# A nanobody against a Methylomonas AIG2 family protein

## The starting design

The target was an AIG2 family protein from Methylomonas.

Target sequence: MLDYLFVYGTLRKALDGSLHPYLNHAAEFIGNAGLPGKLYHIRDYPGAVLLAANSRPIVQGELYQLLRPRLLLQQLDDYEECGDHFPTPHEYQRRRVTVTLSDDTQAQAWAYIYQHSTLDLQEIHNGNYRRFLPKTHQNL

The binder was a nanobody of 115 residues, numbered here sequentially rather than by an antibody scheme.

Starting sequence: QVQLVESGGALVQPGGSLRLSCAASGFTYPIDIMRWYRQAPGKEREWVAGMNVEGDYTSYEDSVKGRFTISRDDARNTVYLQMNSLKPEDTAVYYCNVKSLGSYWGQGTQVTVSS

Predicted starting complex, target first:
Amino acid sequence: MLDYLFVYGTLRKALDGSLHPYLNHAAEFIGNAGLPGKLYHIRDYPGAVLLAANSRPIVQGELYQLLRPRLLLQQLDDYEECGDHFPTPHEYQRRRVTVTLSDDTQAQAWAYIYQHSTLDLQEIHNGNYRRFLPKTHQNL
Amino acid sequence: QVQLVESGGALVQPGGSLRLSCAASGFTYPIDIMRWYRQAPGKEREWVAGMNVEGDYTSYEDSVKGRFTISRDDARNTVYLQMNSLKPEDTAVYYCNVKSLGSYWGQGTQVTVSS
């Protein structure tokens, strides 16, 4: 089972560098990475859409290795409302993606990819959700 | 047993105000995002407002900006929606949604804005 996860939104580290509590004891931070795609602001959270695999990896995020991938991915599918018991069409789909690490190596990972129209959405042109992250996760 | 209980829905005249509450309990994992949605009869459910649990990031649907305010009471584990300058088009069932390594929904509370 693929045991890497790329996160680009609400599951990223806080601005003070603290790990999201859903990942803190469930995953190992591997490094910063990029995904070839475009990033949009969707109400109060982001969504990435994919571009061709050889496109510039504009969407900025974090790569994690999951300690118990089957368990955590089921819980994250529910968090994203794309588990099997949620009605279709889902807003996100968990997809296998290729991400590029800061040393230019590539890795396969799971990522949650936005499936709905982006025509009326604000694009985050630098691909970086950073300004919407909390200062700390310590109130969690 | 996760529980979300909305309250505060009522019949109100146009221009009036209401405060909705959503009491959250039974979560095993920390809450990270809290939201309000609404659904008018025969329409799809639409997002209204959201906040992170710290309260330093909030956002609103355009038609409610300046009229509605989302907030929380950390001590009571409760999220609020203060609704001012209510209009007939705000008539809907309002739902609380909470993210906590999963996605959880309340039963809804009815708001009716009518003369």

All structures were modelled, and every statement about binding is a prediction drawn from those models, not a measurement.

From CDR1, Asp32 hydrogen-bonded to the target's His20, Tyr22 and Tyr79, while Arg35 formed a salt bridge with target Asp44. From CDR3, Leu101 rested among the target's Tyr22, Leu72, Gln75 and Leu76. Lys99, Ser103 and framework Trp105 surrounded target Glu81, and CDR2 lay along the target's C-terminal stretch.

Each variant was built on, and compared with, the best design so far, called the baseline. Mutations always refer to the binder.

## CDR1 and CDR3 around target Tyr22 and Tyr79

The first variant combined Pro30Gly and Ser100Arg. Pro30 had touched target Leu140 and made a backbone hydrogen bond to target Tyr22, which Ser100 only grazed. Predicted binding was greatly reduced, and the model found no reliable placement for the binder. Glycine may have loosened CDR1, or arginine may have crowded the interface.

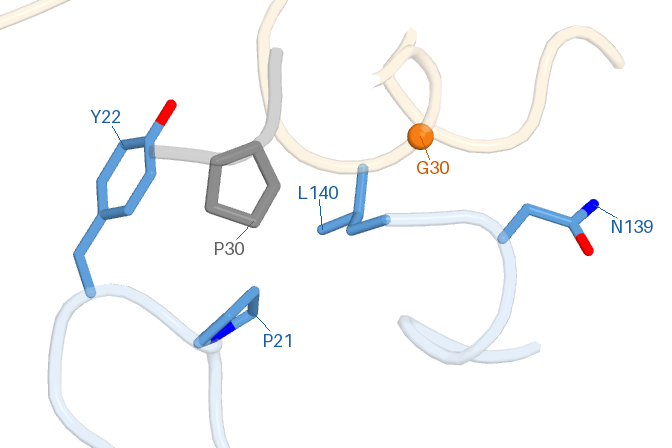
Pro30Gly near target Tyr22 and Leu140, with the variant overlaid on the earlier pose (old side chain gray, new one orange, target residues blue). Only one of the repeated predictions is pictured each time, with dashes for its possible hydrogen bonds; only those that persist from model to model count as bonds in the text.

Gly102Arg and Ser103Asp came next. Gly102 had skimmed the target's Gln75, Asp78 and Tyr79, and Ser103 had touched target Tyr79 and hydrogen-bonded to Glu81. The pair was predicted to impair binding severely, leaving the pose uncertain. Aspartate beside a glutamate invites repulsion, and arginine may not have fitted where glycine sat.

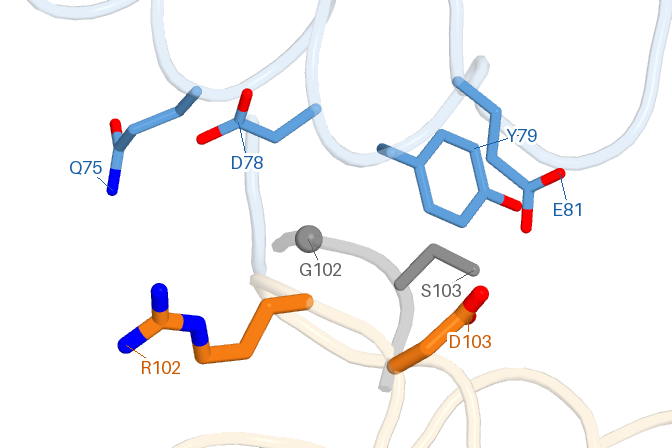
Gly102Arg and Ser103Asp beside target Gln75, Asp78, Tyr79 and Glu81.

Pro30Leu revisited the proline by target Tyr22, together with Ser59Leu, where the CDR2 serine had brushed target Arg43 and Asp44. This was predicted to be very harmful, and no dependable complex emerged. Proline's rigidity may matter, although neither replacement was tested alone.

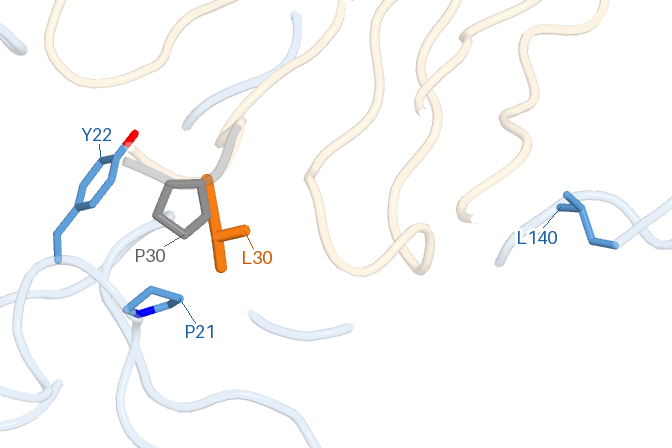
Pro30Leu near target Pro21, Tyr22 and Leu140.

## The CDR2 turn and neighbouring CDR1

Gly55Ala changed a CDR2 residue with no lasting target contact. Predicted binding improved, and this became the baseline. The alanine made no stable contact either. Elsewhere, Asp32 gained a backbone hydrogen bond to target Tyr22, while Pro30, Asp32 and Val53 lost their packing against target Leu140. The contacts did not clearly explain the gain, though alanine may have stiffened the turn.

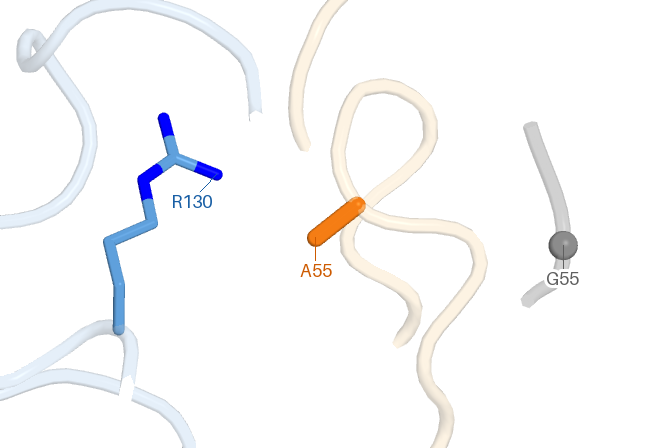
Gly55Ala and target Arg130, with the old binder overlaid on the new pose.

Tyr29Val and Ile33Val shrank two CDR1 side chains. Tyr29 had lain against target Tyr22 and hydrogen-bonded to Gln75, while Ile33 had lightly touched target Thr10, Asp44 and Tyr79. Predicted binding was reduced. Val29 kept the Tyr22 contact without the hydrogen bond, and Val33 made only glancing contacts. Either smaller residue may have filled the interface less well.

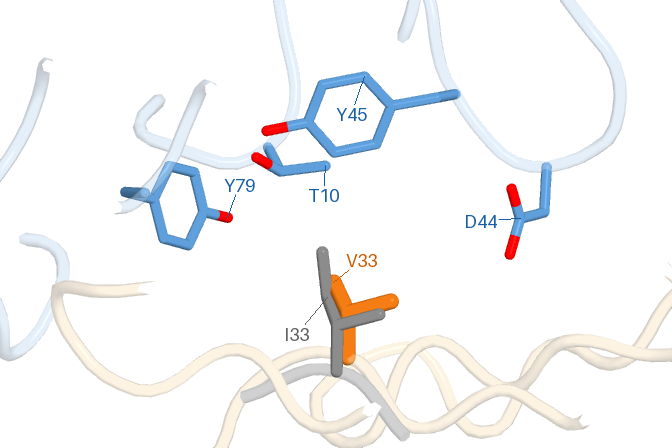
Ile33Val among target Thr10, Asp44, Tyr45 and Tyr79.

Asn52Leu and Asp56Gly altered CDR2, where Asn52 had just reached target Thr10 and Asp56 had no consistent partner. The pair was predicted to improve binding and was carried forward. Leu52 settled against target Leu133, and the Gly56 backbone hydrogen-bonded to target His137. Hydrophobic contact and a more accommodating turn could each have contributed.

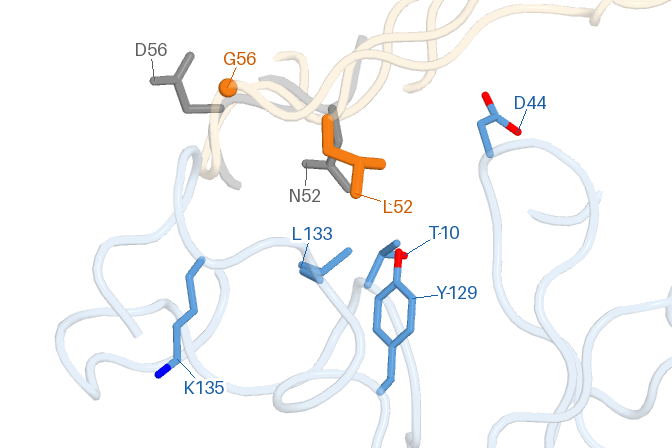
Asn52Leu and Asp56Gly with target Thr10, Asp44, Tyr129, Leu133 and Lys135.

## CDR1 between target Tyr22 and Tyr45

Tyr29His replaced a ring that, in the new baseline, leaned on target Tyr22. Predicted binding was essentially unchanged, so the baseline stood. Histidine only brushed target Tyr22 and Gln75, suggesting that close packing here was dispensable.

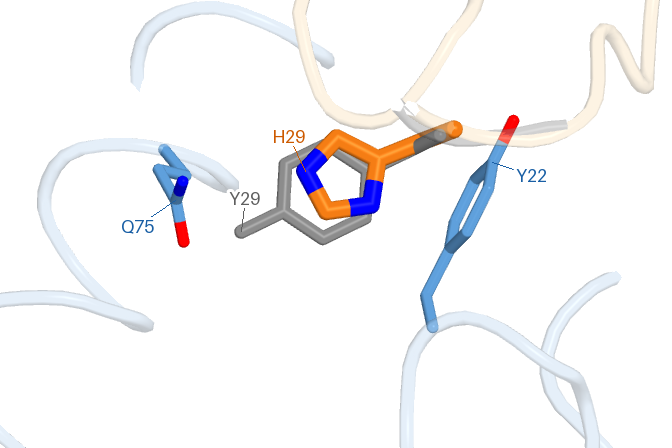
Tyr29His beside target Tyr22 and Gln75.

Tyr29His was then paired with Ile33Leu, at a residue now resting on target Tyr45. The combination was predicted to be harmless but no better, and was not kept. Leu33 contacted both target Asp44 and Tyr45. Meanwhile, Asp32 and Lys99 lost backbone hydrogen bonds to target Tyr22, and Lys99 lost its salt bridge to target Glu81. The added packing may have offset those losses.

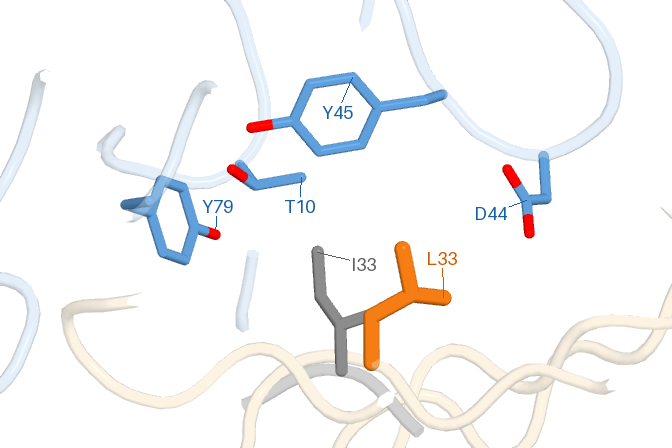
Ile33Leu among target Thr10, Asp44, Tyr45 and Tyr79.

## CDR3 against the target helix

Leu101Tyr and Gly102Leu enlarged adjacent residues. Leu101 had nestled between target Tyr22 and the helix bearing Leu72, Gln75 and Leu76, and Gly102 had skirted that helix. Predicted binding fell sharply, with no credible docking. There was probably too little room for one or both side chains.

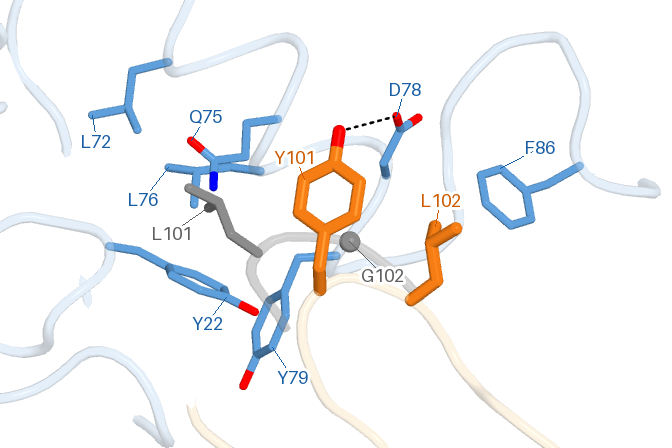
Leu101Tyr and Gly102Leu against target Tyr22, Leu72, Gln75, Leu76 and Tyr79.

## CDR2 and its surroundings

Arg35Tyr and Glu54Val replaced the salt-bridge partner of target Asp44 and a glutamate touching target Ala14. They were predicted to impair binding strongly. Tyr35 hydrogen-bonded to target Asp44 and contacted Tyr45, while Val54 merely grazed target Arg131. Asp32 lost a hydrogen bond to target Tyr22 and packing with Tyr79, and Ile33 lost its contact with target Tyr45. A neutral ring may have been a poor substitute for the charge pair, though valine could share the blame.

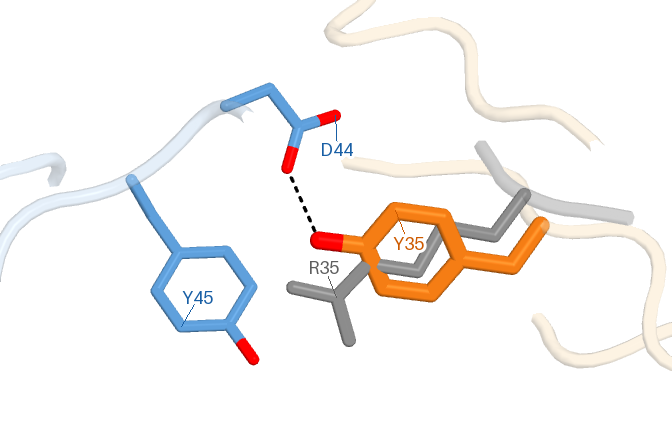
Arg35Tyr facing target Asp44 and Tyr45.

Glu54Val was next combined with Ser100Phe, changing the residue by target Ala14 and the serine at the edge of target Tyr22. Predicted binding was far weaker, and the binder's position was unresolved. Bulk at position 100 or a β-branched residue at 54 might have distorted its loop.

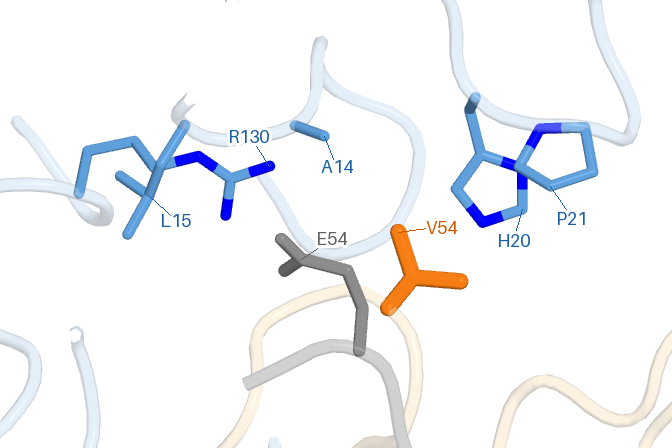
Glu54Val near target Ala14, Leu15, His20, Pro21 and Arg130.

Tyr57Thr removed a ring lying across the target's Leu133, Pro134 and His137, while Gly102Glu added an acid beside target Asp78. This was predicted to be highly harmful and gave no trustworthy pose. Every replacement of Gly102 had now accompanied a large loss, suggesting a tight site, although none was made alone.

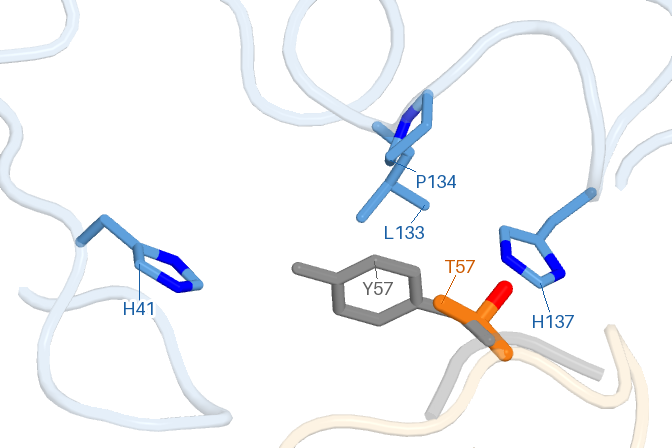
Tyr57Thr near target Leu133, Pro134 and His137, with the variant overlaid on the earlier pose.

Glu54Leu and Tyr57Ser changed the glutamate at target Ala14 and that same ring. Predicted binding improved, making this the baseline. Leu54 met the target's His20, Pro21 and Leu140, whereas Ser57 had no persistent contact. Ala55 reached target Pro134 and Tyr29 regained its hydrogen bond to target Gln75, but Leu52 left target Leu133. Leucine may have reached a patch that the shorter valine could not. The ring at 57 was evidently dispensable here, casting further suspicion on Gly102Glu in the previous variant.

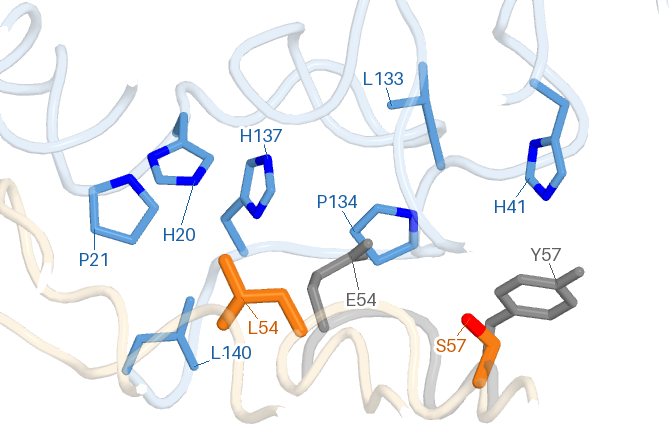
Glu54Leu and Tyr57Ser with target His20, Pro21, Leu133, Pro134, His137 and Leu140.

## The acidic sites at target Asp44 and Glu81

Ile31Val and Gly50His changed residues in faint contact with target Tyr22 and Asp44, respectively. Predicted binding was greatly reduced. Val31 remained peripheral, but His50 pressed against target Arg43, Asp44 and Tyr45. It hydrogen-bonded to Asp44, which also gained contacts from the binder's Leu52 and Ser57. Arg35 switched its salt bridge from target Asp44 to Glu81, and Ile33 lost target Tyr45. Histidine probably displaced a better arrangement, so new contacts were no guarantee of progress.

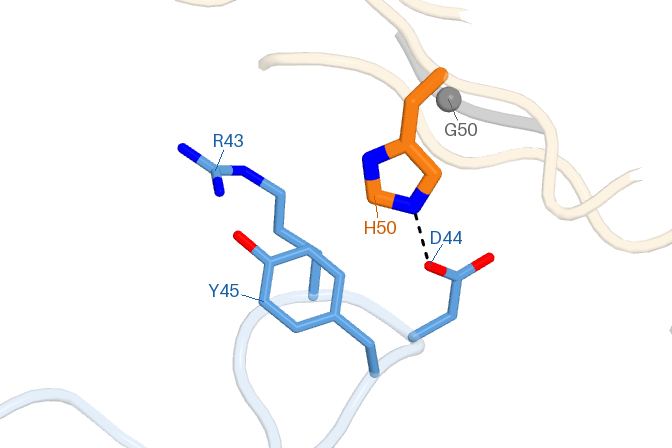
Gly50His against target Arg43, Asp44 and Tyr45.

Tyr29Phe and Ser103Asp replaced the hydroxyl-bearing residues bonded to target Gln75 and Glu81, respectively. The pair was predicted to impair binding heavily, and no convincing complex formed. Since position 29 had tolerated histidine, and Ser103Asp had accompanied an earlier large loss, repulsion from target Glu81 was the likelier cause.

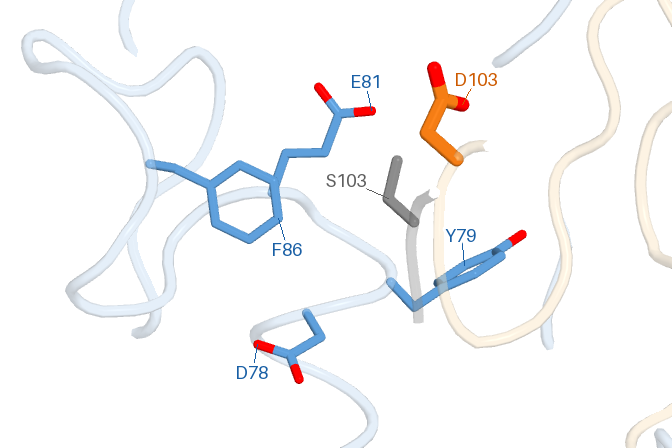
Ser103Asp beside target Asp78, Tyr79, Glu81 and Phe86.

## What this target wants

The best design carried Asn52Leu, Glu54Leu, Gly55Ala, Asp56Gly and Tyr57Ser, all in CDR2. Its interface was confidently modelled, and its predicted binding was far better than at the start.

Final sequence: QVQLVESGGALVQPGGSLRLSCAASGFTYPIDIMRWYRQAPGKEREWVAGMLVLAGSTSYEDSVKGRFTISRDDARNTVYLQMNSLKPEDTAVYYCNVKSLGSYWGQGTQVTVSS

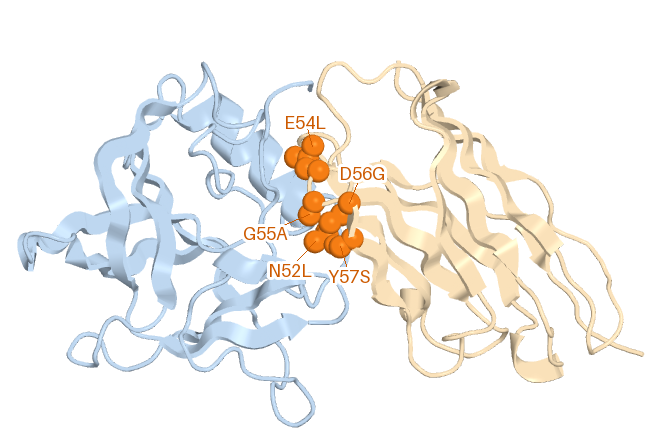
The final complex, with the target pale blue, the binder pale orange and side chains that differ from the start as orange spheres.

The predictions favored keeping the original core. Asp32 supplied hydrogen bonds to target His20, Tyr22 and Tyr79, and Leu101 supplied a moderately sized hydrophobe against the target helix. Positive Arg35 and Lys99 answered target Asp44 and Glu81, supported by Trp47, Ser103 and Trp105. Of these, only positions 35, 101 and 103 were mutated, always alongside another change.

The predicted gains came from CDR2: alanine at 55, leucine at 52 with glycine at 56, and leucine at 54 with serine at 57. Position 29 tolerated histidine, and 33 accepted leucine alongside it.

On the evidence of paired mutations, the predictions favored retaining Pro30, keeping positions 50, 100 and 102 small, and avoiding valine at 54 or an acid facing target Glu81.